The target was a MmcQ/YjbR family DNA-binding protein.

Target sequence: MNATGEDARRYALSLPDTTEQFAWGMPIFRVGGKLFLTLPEEETSMAVRCPIIDRDELVVAEPAKFWIAPHEAGNAWVRARLAALDDRAELEAIIADSWRQAAPRHLLGDDE

Starting minibinder: MTKEEKILERVRKRFKILIAIDPEAEKQHHTALLLILSDYDLTPEEERKLMSIGIKLHAKVKKEWEESQ

Folding the sequences together gives this model.
């Protein structure tokens, strides 16, 4: 799909306790004050929380979608090219997974 | 060491690496600072304080790198 920064923003802001702020030349998104999404490169890509082991596997498996910005390699984050994502469900799953990693426990429910 | 001192030492080490890779990529270095701070359970006030200190630390580390060239 040709996902856009607006698609990502709209979904992120639908998540509980999520806010948007503009910082360092890009939109950034927090849940309970913790960062979980940025929209760098004029909102053509997004950066999300991703454990380093999983991130490294994603980049190998789907290099058209995922990469590691060199300055971010030391952090458990991965970049995704919005236009390269398969569909809305993939976009939403990637963002929701990052949101879960940052969200305070009371937002995650009993099963999480 | 305090929690803040441990965080800033991690930041300092990361800046040394990033500046050596590309000393002119300040915006990217500041993004790396933001991502480091996001690993900790910081209040908004603590985050703003550490961002400010980290930006000053970046300038200091960059100056030290330049003087070593």
């Amino acid at each position: 799909m040709n996902a856009t920064g607006e698609d990502a923003r709209r979904y992120a802001l639908s998540l509980p306790d999520t806010t948007e702020q503009f910082a360092w030349g890009m939109p950034i998104f927090r849940v309970g004050g913790k960062l979980f999404l940025t929209l760098p490169e004029e909102e053509t890509s997004m950066a999300v929380r991703c454990p380093i082991i999983d991130r490294d596997e994603l980049v190998v498996a789907e290099p058209a979608k995922f990469w590691i910005a060199p300055h971010e390699a030391g952090n458990a984050w991965v970049r995704a090219r919005l236009a390269a994502l398969d569909d809305r469900a993939e976009l939403e799953a990637i963002i929701a997974d990052s949101w879960r990693q940052a969200a305070p426990r009371h937002l995650l429910g009993d099963d999480e | 060491m305090t929690k803040e001192e441990k965080i800033l030492e991690r930041v300092r080490k990361r800046f040394k690496i990033l500046i050596a890779i590309d000393p002119e990529a300040e915006k990217q270095h500041h993004t790396a600072l933001l991502l480091i701070l996001s690993d900790y359970d910081l209040t908004p006030e603590e985050e703003r304080k550490l961002m400010s200190i980290g930006i000053k630390l970046h300038a200091k580390v960059k100056k030290e790198w330049e003087e070593s060239q």

Every structure and binding outcome here was computed rather than measured.

## Step 1: S38Y, M51Y

The binder substitutions S38Y and M51Y were predicted to weaken binding. In the starting design, Ser38 on helix 2 touched target Leu35 and hydrogen-bonded through its backbone to target Arg49, while Met51 on helix 3 lay against target Trp24. The variant could not be placed confidently, so crowding by the tyrosines was only a possible explanation.

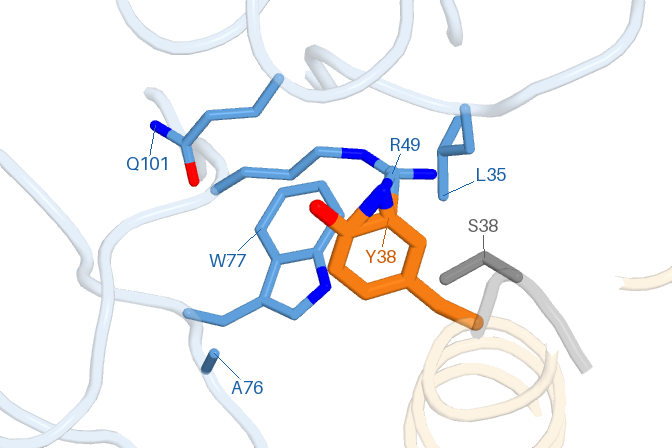
S38Y near target Leu35, Arg49 and Trp77, with the old side chain gray, the new one orange and target residues blue. Dashes in these pictures mark polar contacts in a single prediction; the text counts only contacts that most of the models share.

## Step 2: R14E, K27R, L35S

R14E, K27R and L35S came out behind in the prediction, with no reliable pose. Arg14 on helix 1 had hydrogen-bonded to the backbone of target Pro70, and Lys27 had grazed target Trp24. Binder Leu35 had rested against target Glu72, Asn75 and Trp77, a surface that serine probably covered poorly.

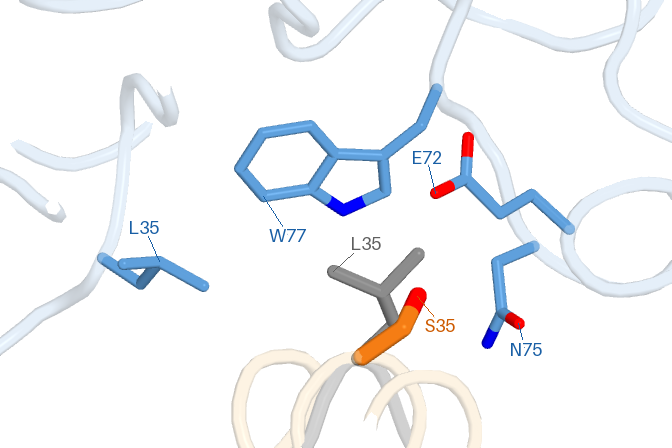
L35S laid onto the earlier pose, near target Glu72, Asn75 and Trp77.

## Step 3: L35M, S38F, E47D

The calculation disfavored L35M, S38F and E47D and left the binding mode uncertain. Besides altering helix 2, this step shortened binder Glu47, whose salt bridge to target Arg30 may have needed glutamate's reach.

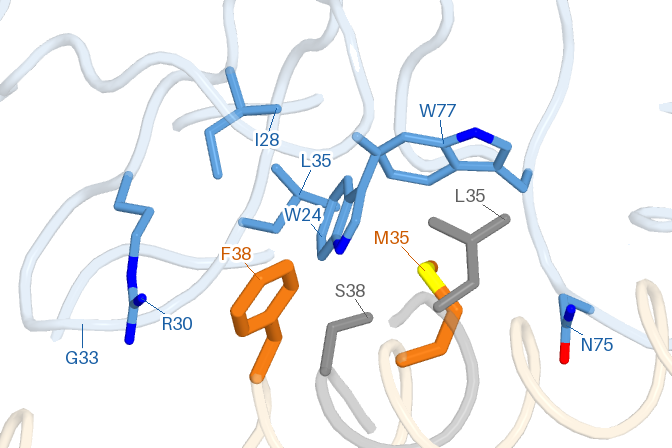
S38F and L35M with target Trp24, Leu35 and Trp77.

## Step 4: R14S, Q28R, L35F

With R14S, Q28R and L35F, the design was predicted to bind worse. The original residues had met target Pro70, His71 and the Trp77 patch, respectively. Without a dependable model of the new contacts, no single substitution could be blamed.

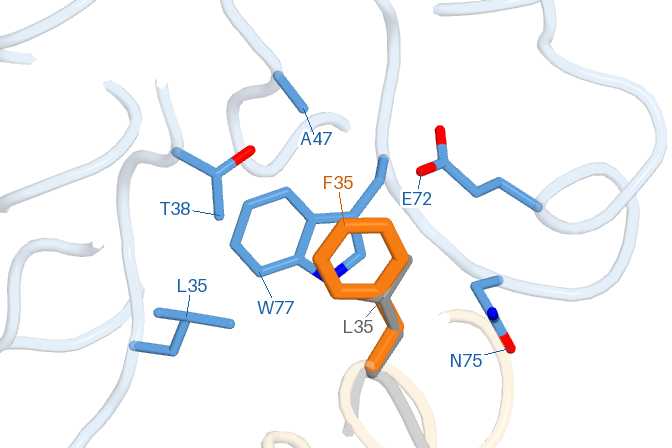
L35F with target Glu72, Asn75 and Trp77.

## Step 5: L35A, D39I, E47N

Together, L35A, D39I and E47N were expected to hurt, and no convincing complex emerged. Binder Asp39 had only brushed target Arg49 and Asn75. Likelier costs were the loss of leucine's bulk beside target Trp77 and of the negative charge facing target Arg30.

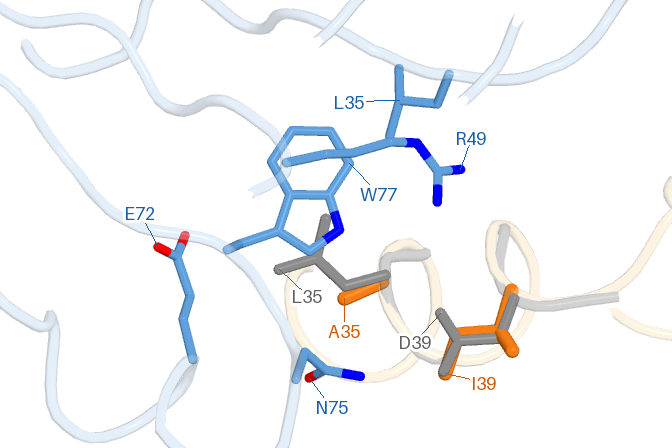
L35A and D39I laid onto the earlier pose, near target Arg49, Asn75 and Trp77.

## Step 6: K27Q, L35H, S38L

The variant carrying K27Q, L35H and S38L was predicted to bind more weakly. Its placement was unresolved, but a polar ring at binder position 35 and a larger, nonpolar group at 38 may have spoiled the fit of helix 2.

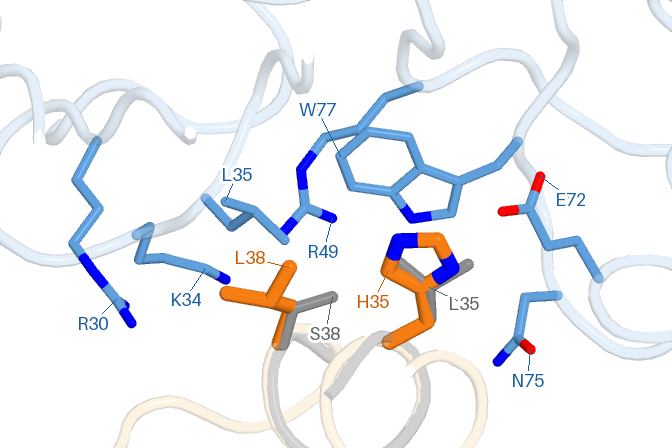
L35H and S38L laid onto the earlier pose, near target Leu35, Arg49 and Trp77.

## Step 7: D22S, T43S, I55L

D22S, T43S and I55L left the prediction essentially unchanged and were not kept. Neither the binder's loop positions 22 and 43 nor position 55 on helix 3 made lasting contact with the target, before or after.

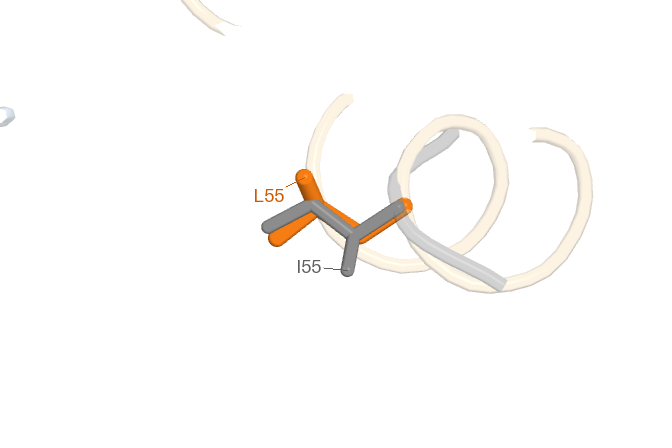
I55L, with no target residue close enough to draw.

## Step 8: R14W, Q28Y, M51Y

R14W, Q28Y and M51Y were disfavored by the calculation. Aromatic rings replaced flexible side chains that had met target Pro70, His71 and Trp24. The rings may have been harder to accommodate, though the pose was too uncertain to show this.

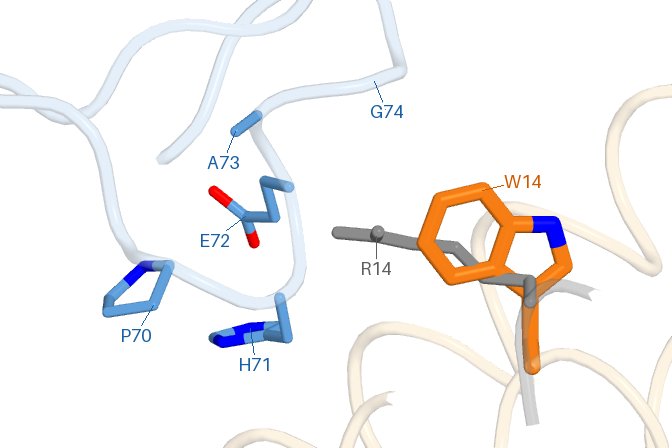
R14W with target Pro70, His71 and Gly74.

## Step 9: Q28N, T31S, L35A

Predicted binding worsened with Q28N, T31S and L35A, and no clear pose was found. Binder Gln28 and Thr31 had both leaned on target His71. Each substitution trimmed a side chain on helix 2, plausibly removing useful packing.

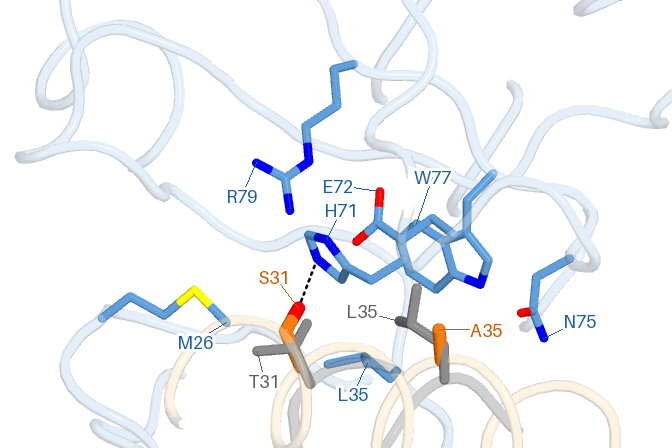
L35A and T31S with target Met26, His71 and Trp77.

## Step 10: L18E, T31D, L35T

L18E, T31D and L35T fell behind in the prediction, without a trustworthy complex. Binder Leu18, like Thr31, had touched target His71. Burying carboxylates there could be costly, since charged groups need good partners to replace the water they shed.

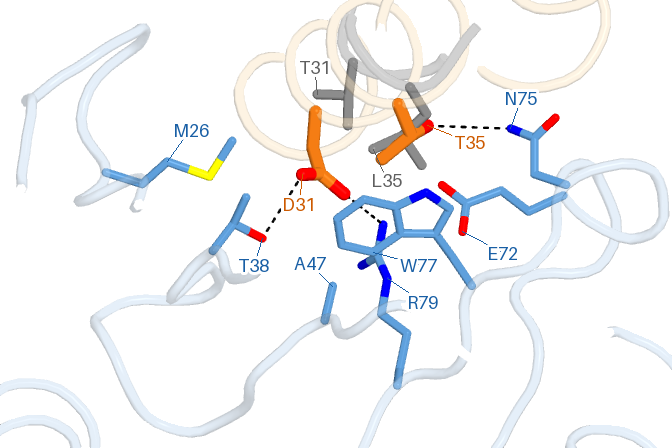
L35T and T31D with target Met26, Glu72 and Trp77.

## Step 11: L18K, L35F, S38Q

Combining L18K, L35F and S38Q was expected to hurt. The new contacts could not be established, but lysine and phenylalanine may have been poor stand-ins for the leucines against target His71 and Trp77.

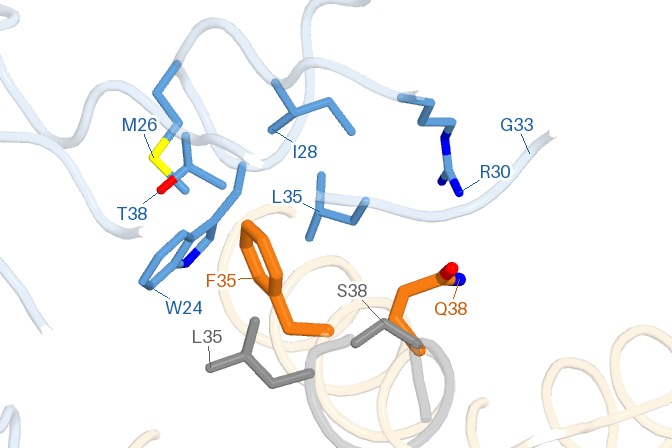
L35F and S38Q with target Trp24, Ile28 and Leu35.

## Step 12: R14V, T31N, A32G

R14V, T31N and A32G were predicted to weaken binding, leaving the starting sequence as the best design so far. No pose was secure. Valine lacked arginine's hydrogen-bonding side chain, and although binder Ala32 had only skimmed target His71 and Asn75, glycine may have loosened helix 2.

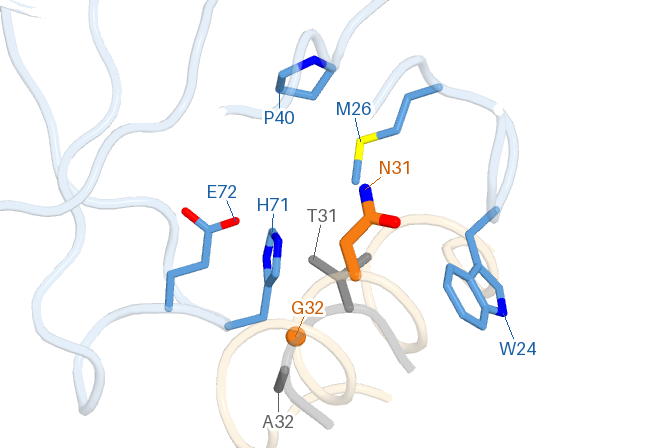
T31N and A32G with target Met26, His71 and Glu72.

## Step 13: I21Q, T31H, S38D

I21Q, T31H and S38D were favored by the calculation, and all were carried forward. Binder His31 kept threonine's packing against target His71, added a hydrogen bond to it and reached target Met26. Binder Asp38 still touched target Leu35 and now hydrogen-bonded to its backbone. It also made a backbone hydrogen bond to target Lys34 and replaced serine's backbone bond to target Arg49 with a salt bridge.

A short acid seemed well suited to this basic patch, but its contribution could not be separated from histidine's. Binder Gln21, like the isoleucine before it, had no persistent target contact.

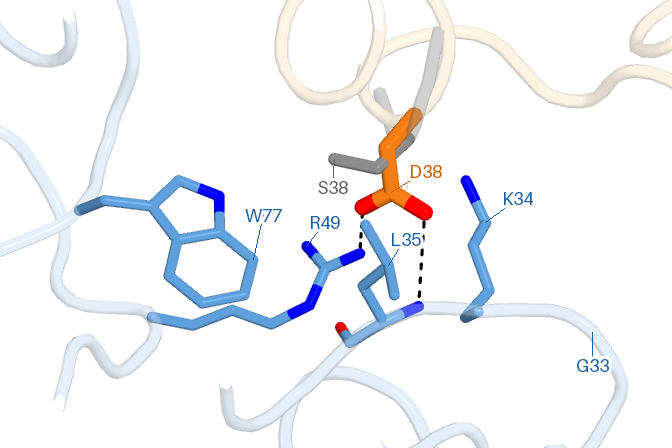
S38D with target Lys34, Leu35 and Arg49.

## Step 14: R12E, H30L, R48K

With R12E, H30L and R48K added, the binder was predicted to bind far more tightly and became the best design so far. Of these positions, only 30 steadily touched the target, lying against its Trp24 before and after. Nonpolar leucine may have suited the indole ring better than histidine did.

Elsewhere, binder Arg14 moved its hydrogen bond from the backbone of target Pro70 to target Asn75, and binder His31 gained one to target Thr38. These shifts did not reveal which substitution produced so large a gain.

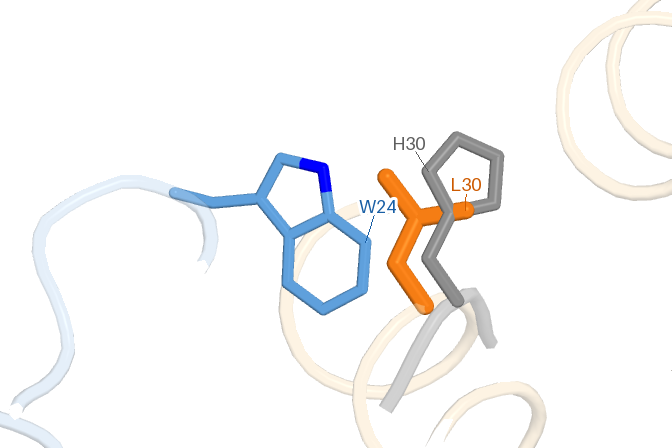
H30L with target Trp24.

## Step 15: K3R, E9A, H31Y

K3R, E9A and H31Y came out behind the best design so far in the prediction. Binder Tyr31 retained histidine's hydrogen bonds to target Thr38 and Glu72 and packed against both, but no longer touched target Pro40. Binder Leu35 also lost a backbone hydrogen bond to target Asn75, suggesting that the larger ring nudged helix 2. Binder positions 3 and 9 stayed out of the interface.

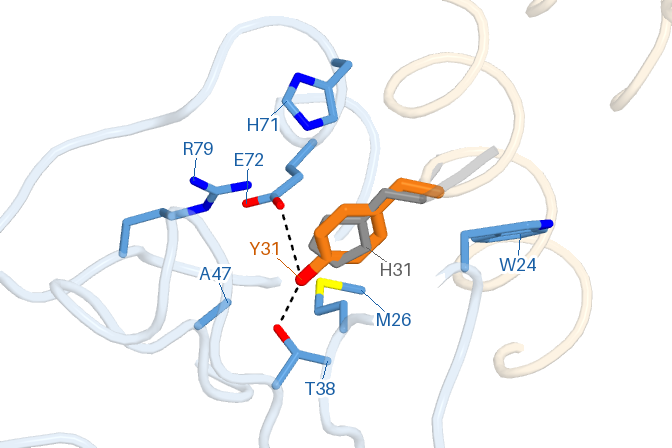
H31Y with target Met26, Thr38, His71 and Glu72.

## Step 16: L30Y, H31P, V61L

The calculation strongly disfavored L30Y, H31P and V61L. Binder Pro31 touched only target Trp24, giving up histidine's network with target Met26, Thr38, Pro40, His71 and Glu72. Lacking a backbone amide hydrogen, proline probably also distorted helix 2. Binder Tyr30 remained against target Trp24, position 61 made no steady contact, and new packing between binder Asp38 and target Lys34 did not compensate.

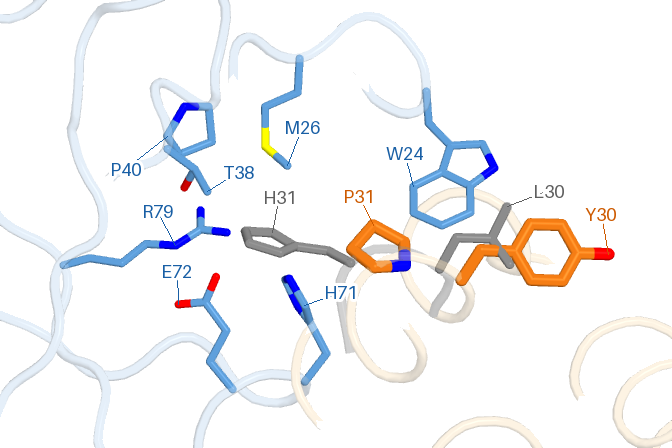
H31P and L30Y with target Trp24, Met26 and His71.

## Step 17: Q28R, S52K

Q28R and S52K were expected to help, and both were kept. Binder Arg28 preserved glutamine's packing against target His71 while its long, positive side chain formed a salt bridge with target Glu41. Nearby, binder His31 regained its hydrogen bond to target His71 and added packing against target Glu72.

Position 52 had no steady target contact, making Q28R the likelier contributor, though it was not tested alone. It had also appeared in the disfavored step 4, a reminder that a combination's outcome need not apply to each member.

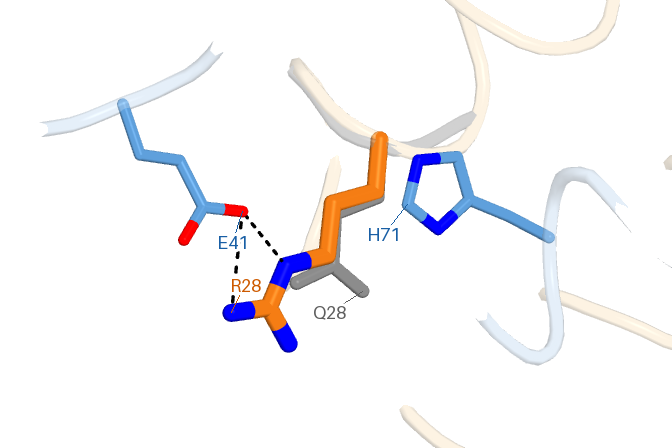
Q28R with target Glu41 and His71.

## Step 18: D38T, Y40S, M51W

D38T, Y40S and M51W gave a design predicted to bind far worse, and were discarded. Binder Thr38 hydrogen-bonded to target Arg49 but, being neutral, could not keep the salt bridge. In the adjoining loop, Ser40 lost tyrosine's backbone hydrogen bond to target Lys34, while binder Trp51 still met target Trp24.

Binder Asp39 picked up a salt bridge to target Arg49, yet Arg28 lost its bridge to target Glu41, and His31 lost contact with target Thr38 and Pro40. Such scattered losses suggested that helix 2 had shifted.

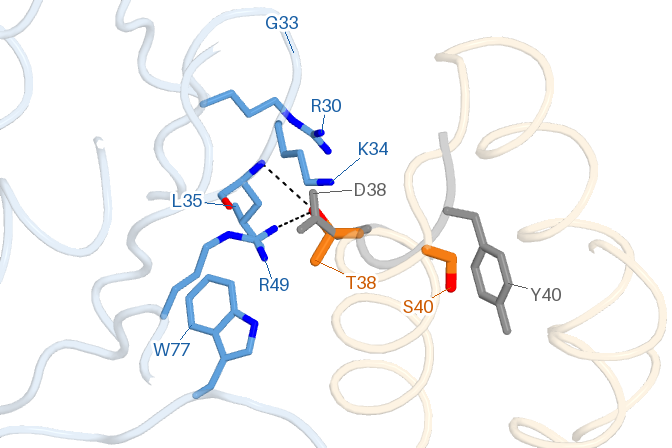
D38T and Y40S with target Lys34, Leu35 and Arg49.

## The final design and the target's preferences

The best design overall came from step 17 and was predicted to bind far better than the start. It carried R12E, I21Q, Q28R, H30L, T31H, S38D, R48K and S52K.

Final sequence: MTKEEKILERVEKRFKILIAQDPEAEKRHLHALLLILDDYDLTPEEEKKLMKIGIKLHAKVKKEWEESQ

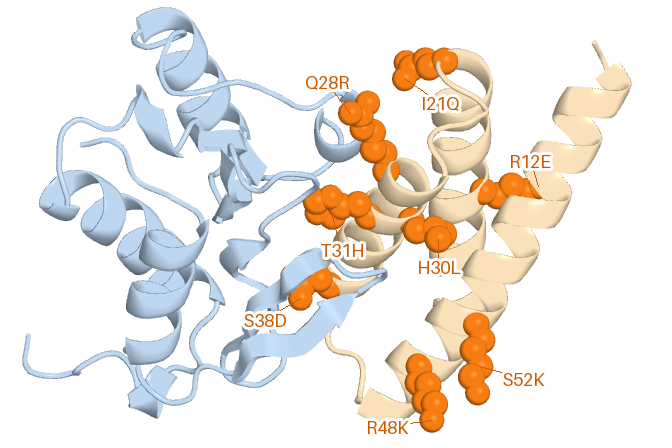
The final complex, with the target pale blue, the binder pale orange and side chains that differ from the start as orange spheres.

The predictions favored an interface centered on binder helix 2. Its polar positions were best filled by arginine at 28 facing target Glu41, histidine at 31 hydrogen-bonding to target Thr38, His71 and Glu72, and aspartate at 38 facing target Arg49. Leucines supplied nonpolar packing, at 30 and 34 against target Trp24 and at 35 against target Trp77.

Around this core, binder Arg14 and Asp39 hydrogen-bonded to target Asn75, and binder Leu18 and Met51 covered target His71 and Trp24, respectively. The binder's Tyr40 backbone and Asp41 engaged target Lys34, and its Glu47 paired with target Arg30.

The predictions disfavored combinations that replaced binder Leu35, put tyrosine or proline at 31, placed bulky residues at 38 or removed its charge, shortened Glu47, or made position 51 aromatic. Because substitutions always came in groups, these preferences remained inferences, pointing toward an intact helix, leucine packing and charges matched to nearby target partners.